The binder covers a mostly helical surface on a polymerase beta nucleotidyltransferase domain-containing protein from the Parcubacteria group. Aromatic and aliphatic side chains lie among charged ones there, with a polar loop region alongside. All structures and binding effects described here are computed, and none has been measured.

Target sequence: MFAEEMKLKIAEIAEKHGLDLVVLFGSSARGTHRAGSDIDIAVFSKHLADISLVAEEIASAIGRNDVEVADLSHASSYLMRAVAEDGIVLFESQNDFFEEWKIYARNVWFDTARLRARQKHALKSWARNYETKNA

Starting minibinder, 66 residues: SPAAKKIRRMMSNINEAVREGASDDELIHLILNLMKELKKAPPSLAPLKKAFLDQLAKIIRDRLKD

The predicted pose of the binder on its target:
Amino acid sequence: MFAEEMKLKIAEIAEKHGLDLVVLFGSSARGTHRAGSDIDIAVFSKHLADISLVAEEIASAIGRNDVEVADLSHASSYLMRAVAEDGIVLFESQNDFFEEWKIYARNVWFDTARLRARQKHALKSWARNYETKNA
Amino acid sequence: SPAAKKIRRMMSNINEAVREGASDDELIHLILNLMKELKKAPPSLAPLKKAFLDQLAKIIRDRLKD
């Protein structure tokens, strides 16, 4: 999906904005992308000032208008897990940055297991009550 | 409207994930994100919000297992 020239443009954008990671994830990374689905990009930086500008520049570099960009420094454990499981590196500021970030994401995942169980239970409870009220 | 477009796209992503056999964790993530956006939706989108909440309740009942 991403040609070498496109990766070079992404590297220039990443260096301009101080990004440590640019990662493709979601259906595009899994090879299950359909027409009308967004291209999902995740970025990581300790001090990202303008994610909207980064999103515009990445979309322009890949020639698409259906690109969604997520900020990993403010990501939920679910988003971090999704990126860690399926992500394909487009740019990293240092060798093995993504591998080390995945270790961190795994630790966050384990540390949040009880919270996620409560969220699942709350969703199931909400759905039961919603259907009862709206039956 | 931009809000309606975003919400419709998010619901489409959830339906795609269901078709592809996504894990409970992925579905929970997508569902929580859409519910967050539905809470922020302007009152003019109430019919769309109701339609999507109906769909989400069904997906949660049918797909999220113990």

The binder's first helix faces the target's polar loops, its second lies against target Tyr78 and Leu123, and its third covers target Trp126 and Tyr130 before ending in a short tail. Each candidate is made from the best design so far and compared with it. Replaced residues always belong to the binder.

## Candidate 1

With leucine in place of Ile31, glutamate in place of Leu53 and valine in place of Leu56, computed binding is essentially unchanged. Position 31 still meets target Leu123, Glu53 keeps leucine's contacts with target Trp126 and Tyr130, and Val56 settles against that tryptophan. Glutamate's methylene groups may stand in for leucine on these rings. The starting design is retained.

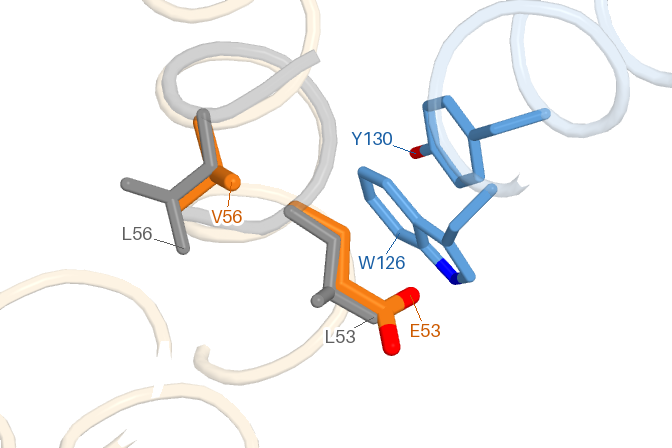
Glutamate in place of Leu53 and valine in place of Leu56 by target Trp126 and Tyr130, with old side chains gray, new ones orange and target residues blue. Here and below, any dashes link polar atoms that lie close in one sampled model; the text goes by what most predictions agree on, which may be fewer bonds.

## Candidate 2

Aspartate in place of Glu16 and asparagine in place of Asp54 leave the ranking about level and are not kept. The shorter Asp16 loses the hydrogen bond to target Ser37, while Asn54 preserves the one to target Tyr130, which apparently needs no charge.

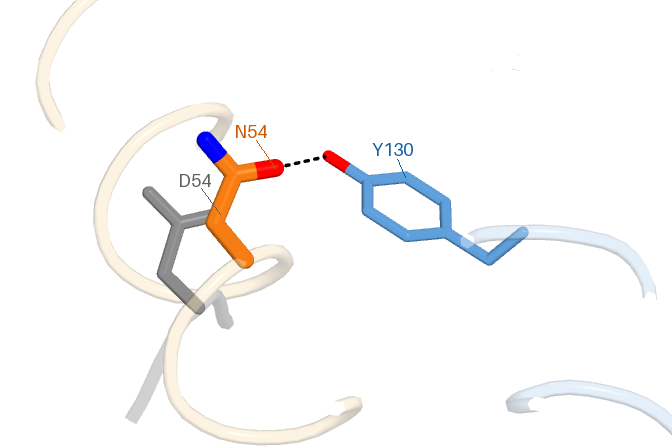
Asparagine in place of Asp54, beside target Tyr130.

## Candidate 3

Given alanine in place of Arg19, glutamate in place of Asp24 and aspartate in place of His29, the modelled interface improves. Ala19 removes a positive charge near target Arg34, probably easing repulsion, and forms a backbone hydrogen bond with it. The longer Glu24 adds packing to the salt bridge with target Lys120. Asp29 trades contact with target Leu79 for a hydrogen bond to target Ser76, and binder Asn13 gains one to target Glu68. All three replacements are carried forward, their separate contributions unknown.

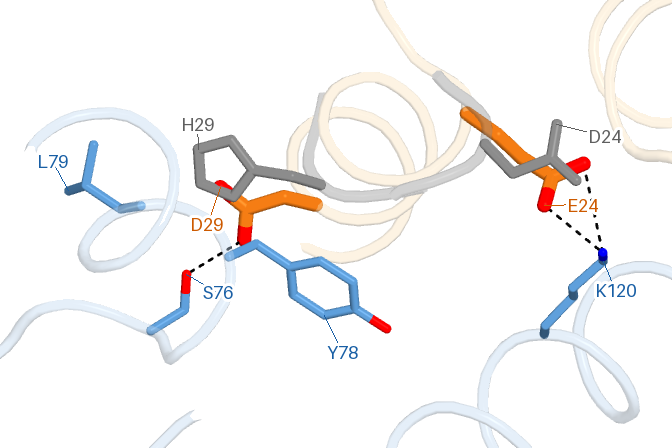
Aspartate in place of His29 and glutamate in place of Asp24, with target Ser76, Tyr78 and Lys120.

## Candidate 4

With valine in place of Ala19 and methionine in place of Leu32, the design ranks worse. Val19 loses the backbone bond to target Arg34, and binder Asn13 and Asp25 lose polar links to target Glu68 and Arg81. Met32 keeps leucine's partners, so the visible losses lie away from it.

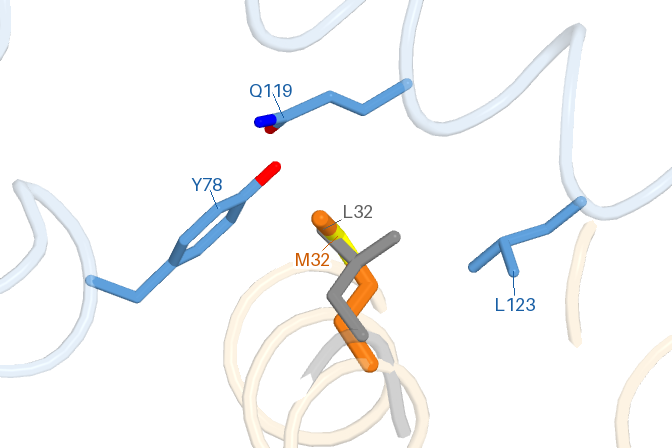
Methionine in place of Leu32, near target Tyr78, Gln119 and Leu123.

## Candidate 5

Histidine in place of Glu20 and valine in place of Ile28 send computed binding down. His20 gives up target Arg34 and Ser37 and only grazes target Thr32. Val28, one carbon smaller, no longer reaches target Lys120, so both the loop contacts and the second helix's packing thin out.

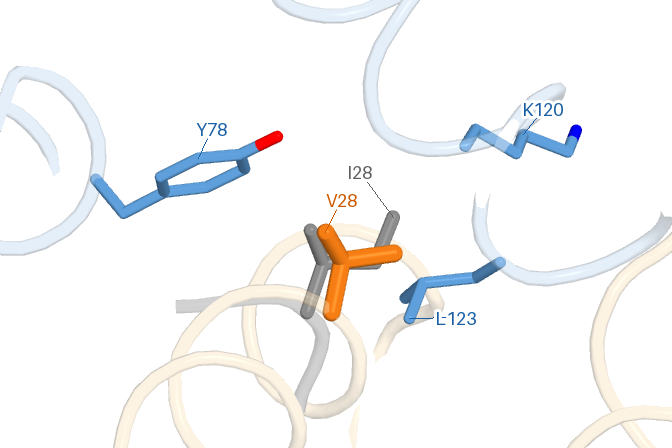
Valine in place of Ile28, among target Tyr78, Lys120 and Leu123.

## Candidate 6

This candidate has arginine in place of Asn13, asparagine in place of Leu32 and tryptophan in place of Ala57, and the modelled interface deteriorates. Arg13 exchanges target Glu68 for a salt bridge with target Asp40, while polar Asn32 loses target Gln119. Trp57 adds a hydrogen bond to the backbone of target Ala127, but binder Arg61 parts from target Glu131, perhaps crowded out by the large ring.

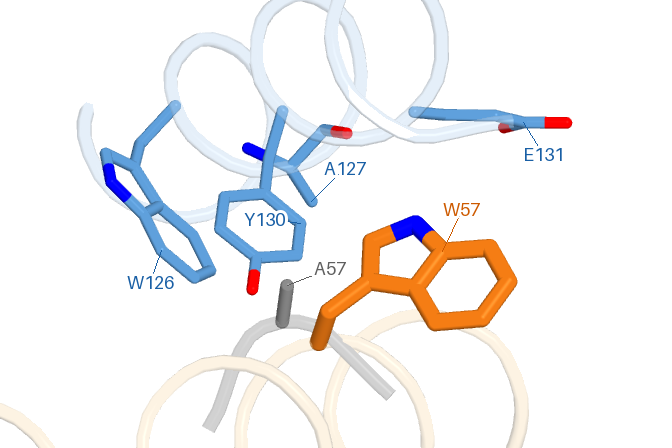
Tryptophan in place of Ala57, with target Trp126, Ala127, Tyr130 and Glu131.

## Candidate 7

With threonine in place of Asp29 and valine in place of Ile31, computed binding goes down sharply. Thr29 lacks the hydrogen bond to target Ser76, and the first helix sheds contacts with target Arg34 and Glu68. Val31 still touches target Leu123, though it may fill the space less well.

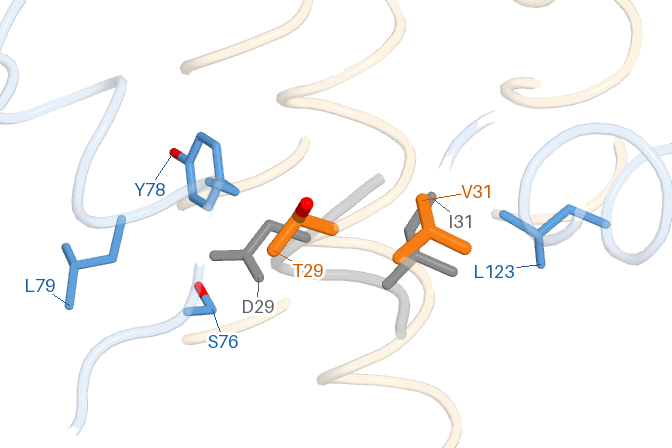
Threonine in place of Asp29 and valine in place of Ile31, with target Ser76, Tyr78 and Leu123.

## Candidate 8

A design with histidine in place of both Glu16 and Glu24, plus serine in place of Ile28, ranks far worse. His16 gains contact with target Arg34, but His24 offers target Lys120 a hydrogen bond instead of a salt bridge. Small, polar Ser28 scarcely reaches target Tyr78, Lys120 and Leu123, probably leaving their nonpolar surfaces poorly covered.

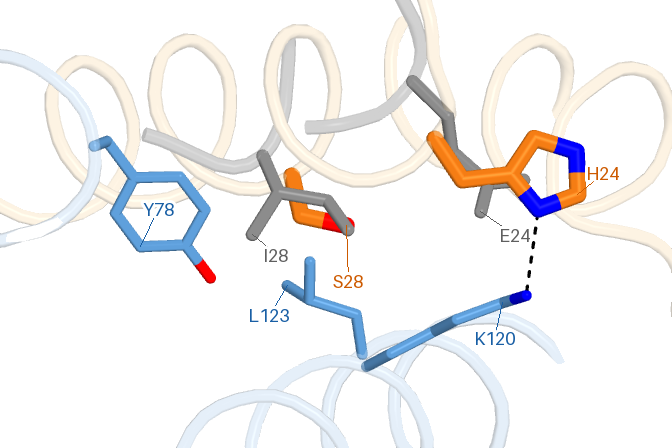
Serine in place of Ile28 and histidine in place of Glu24, by target Tyr78, Lys120 and Leu123.

## Candidate 9

With tryptophan in place of both Met35 and Asp66, the modelled interface deteriorates. Trp35 rests on target Trp126 as methionine does. In the tail, Trp66 lies against target Lys124 and Arg128 but forfeits the salt bridge to the lysine, suggesting that bulk is a poor substitute for charge here.

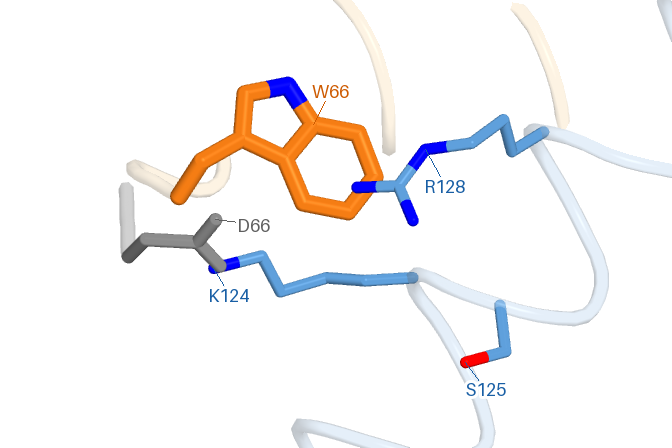
Tryptophan in place of Asp66, near target Lys124 and Arg128.

## Candidate 10

Glutamate in place of Asn13, tryptophan in place of Glu20 and serine in place of Asp29 lower computed binding. Each removes a hydrogen bond, to target Glu68, Ser37 and Ser76 respectively. Despite its size, Trp20 merely brushes target Arg34 and supplies little packing in return.

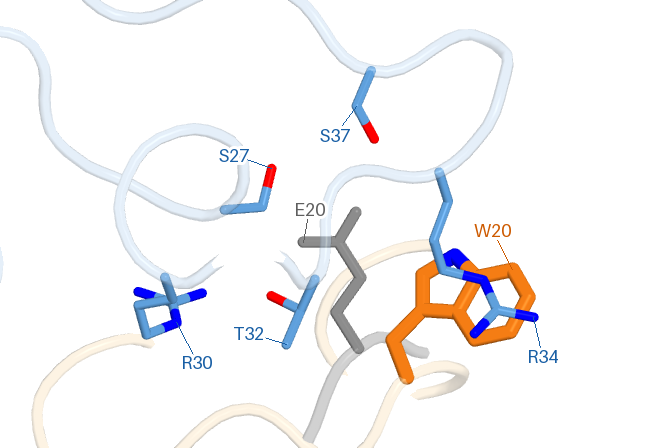
Tryptophan in place of Glu20, near target Arg30, Arg34 and Ser37.

## Candidate 11

Carrying glycine in place of Met35, glutamate in place of Leu64 and asparagine in place of Asp66, this candidate ranks worse. Gly35 has no side chain to cover target Trp126, Glu64 leaves target Leu123, and neutral Asn66 loses target Lys124. New salt bridges, including one from Glu64 to target Arg128, apparently do not compensate.

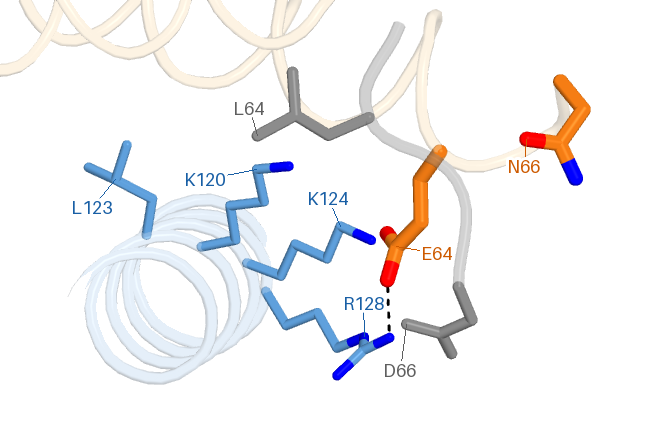
Glutamate in place of Leu64 and asparagine in place of Asp66, with target Leu123, Lys124 and Arg128.

## Candidate 12

With phenylalanine in place of Asp25 and glycine in place of Asp29, computed binding goes up. Phe25 gives up a salt bridge to target Arg81 and lays its ring against target Arg81, Ala82 and Trp109. Gly29 loses the bond to target Ser76, while binder Leu32 now reaches target Tyr78, possibly because glycine lets the helix sit closer. Both replacements are kept.

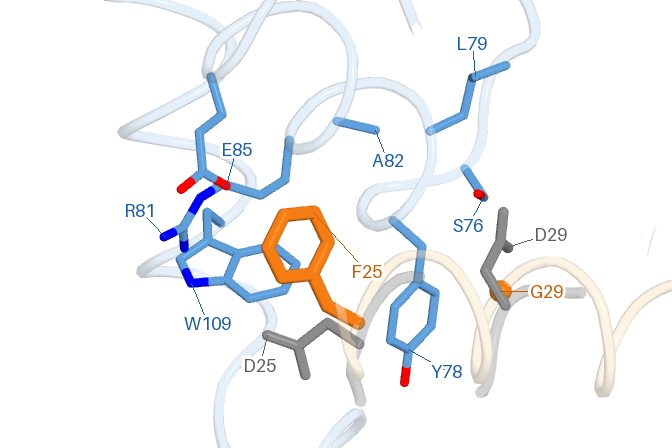
Phenylalanine in place of Asp25 and glycine in place of Asp29, with target Tyr78, Arg81 and Trp109.

## Candidate 13

Given aspartate in place of Glu24, leucine in place of Phe25 and glutamate in place of Arg61, the modelled interface deteriorates greatly. Asp24 keeps the salt bridge to target Lys120 without the packing, and Leu25 retains only target Trp109. Reversing the charge at position 61 breaks the salt bridge to target Glu131, so losses span two helices.

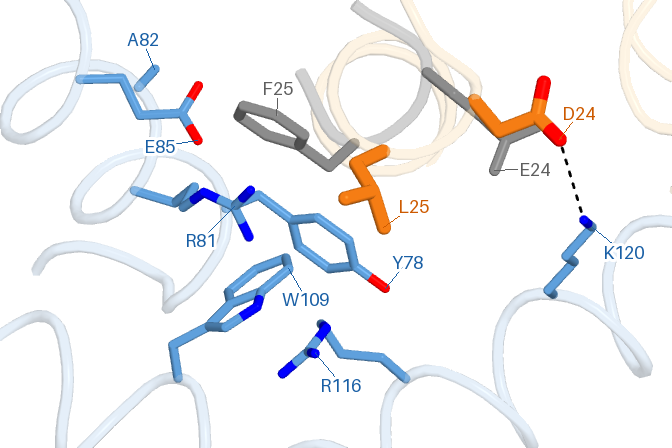
Leucine in place of Phe25 and aspartate in place of Glu24, with target Arg81, Trp109 and Lys120.

## Candidate 14

With arginine in place of Glu24, valine in place of Ile31 and lysine in place of Arg61, the design ranks much worse. Arg24 sets a positive charge beside target Lys120, likely turning attraction into repulsion. Val31 and Lys61 keep their target partners, Leu123 and Glu131, although binder Phe25, Ile28 and Ala57 each lose some packing.

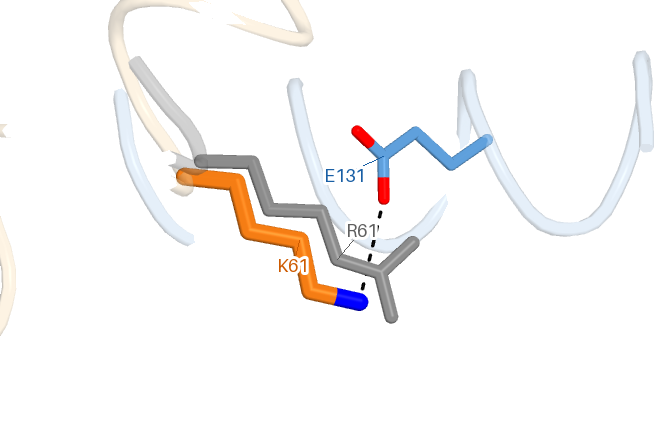
Lysine in place of Arg61, beside target Glu131.

## Candidate 15

Aspartate in place of both Asn13 and Phe25 leaves computed binding about the same, and neither is adopted. Asp13 loses the bond to target Glu68, and Asp25 touches only target Trp109. The contacts do not explain this tolerance, which hints that Gly29 matters more than Phe25 in candidate 12.

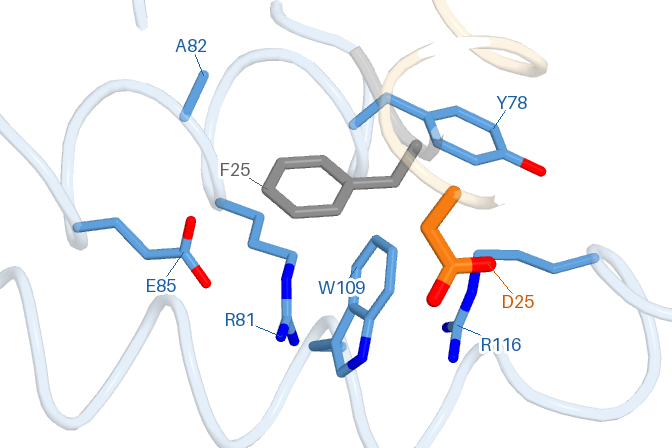
Aspartate in place of Phe25, near target Arg81, Ala82 and Trp109.

## Candidate 16

With aspartate in place of Phe25 and glutamate in place of both Gly29 and Leu53, computed binding falls. Asp25 loses target Arg81 and Ala82, Glu53 keeps its aromatic partners, and Glu29 hydrogen-bonds to target Ser76, while the first helix loses target Ser37 and Glu68. Asp25 and Glu53 each appear in candidates that rank level, so suspicion falls on Glu29, though it is not tested alone.

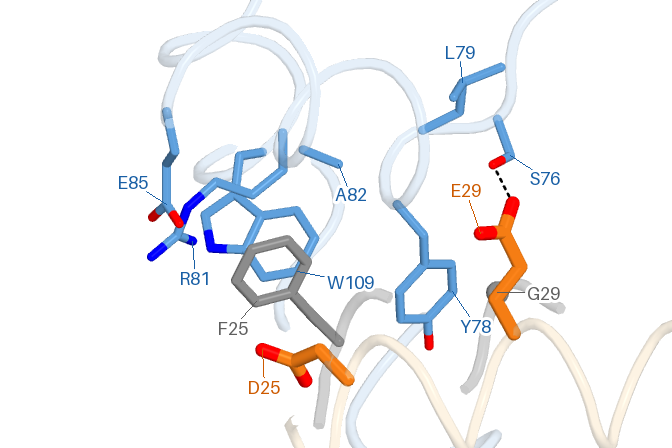
Aspartate in place of Phe25 and glutamate in place of Gly29, with target Ser76, Tyr78 and Trp109.

## Candidate 17

Aspartate in place of Asn13 and histidine in place of Lys65 hardly move the ranking and are set aside. Asp13 swaps its hydrogen bond for like charges nearby, target Asp38 and Glu68, at little apparent cost. His65 keeps the bond to target Lys120, which runs through the backbone and so may depend little on the side chain.

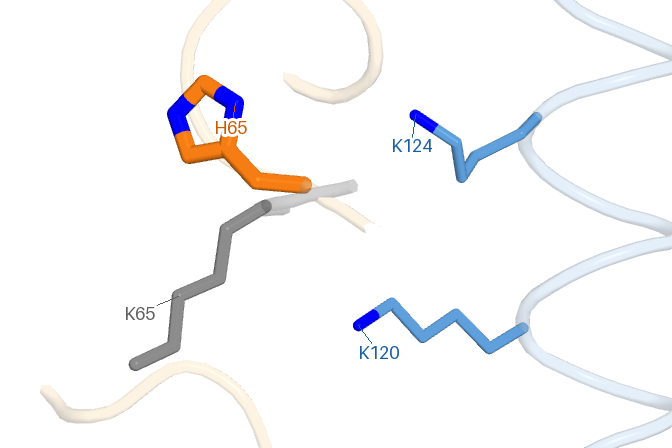
Histidine in place of Lys65, by target Lys120 and Lys124.

## Candidate 18

With aspartate in place of Ala19 and glutamine in place of Glu20, the design ranks better. Position 20 shifts its hydrogen bonds from target Ser27 and Ser37 to target Arg30 and the backbone of target Thr32. Asp19, like alanine, only skims target Arg34, though their opposite charges may attract. Binder Arg9 gains packing against target Glu68 as binder Asn13 loses its bond there. Both replacements are carried forward.

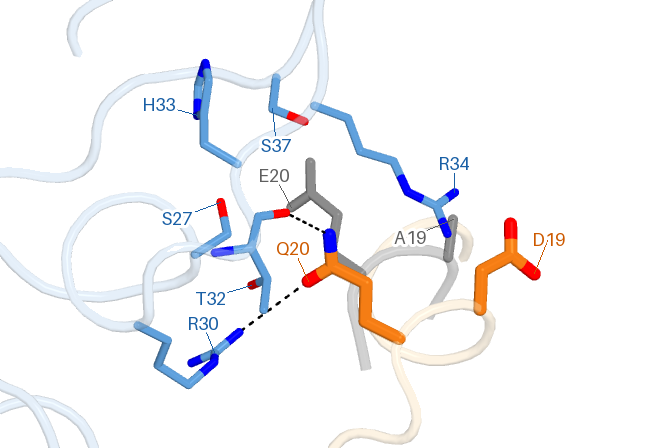
Glutamine in place of Glu20 and aspartate in place of Ala19, with target Arg30, Thr32 and Arg34.

## Candidate 19

Histidine in place of Asn13, glutamine in place of Glu24 and glycine in place of Phe25 bring computed binding down. His13 gains a hydrogen bond to target Asp38, but neutral Gln24 holds target Lys120 by a hydrogen bond alone. Gly25 vacates the patch around target Arg81 and Trp109, and these losses probably outweigh the gain.

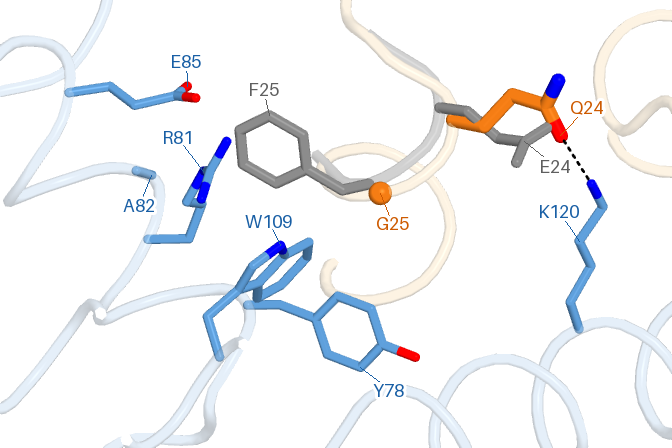
Glycine in place of Phe25 and glutamine in place of Glu24, with target Arg81, Trp109 and Lys120.

## The best design and what the predictions favor

Candidate 18 is the best overall, ranking far better than the start with a confidently predicted interface. It has aspartate in place of Arg19, glutamine in place of Glu20, glutamate in place of Asp24, phenylalanine in place of Asp25 and glycine in place of His29.

Final sequence: SPAAKKIRRMMSNINEAVDQGASEFELIGLILNLMKELKKAPPSLAPLKKAFLDQLAKIIRDRLKD

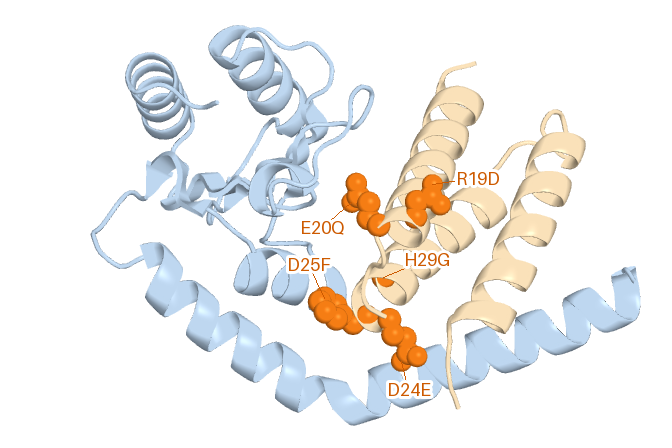
The final complex, with the target pale blue, the binder pale orange and side chains that differ from the start as orange spheres.

Because every candidate combines replacements, preferences at single positions are inferences. The predictions favor a nonpolar core, with binder Ile28, Ile31, Leu32, Met35, Ala57, Ile60 and Leu64 covering target Tyr78, Leu123, Trp126 and Tyr130. Candidates that shrink these residues, make them polar or introduce tryptophan among them all rank worse. Nearby, glycine is favored at binder position 29, while position 25 accepts phenylalanine or aspartate.

Around this core, the predictions favor complementary charges: binder Glu24 for target Lys120, binder Asp66 for target Lys124 and a basic residue at position 61 for target Glu131. Toward the target's loops, they favor aspartate at binder position 19 together with glutamine at 20. They argue against aromatic rings at position 20 and against positive charge at 19 or 24, where the binder faces target Arg34 and Lys120.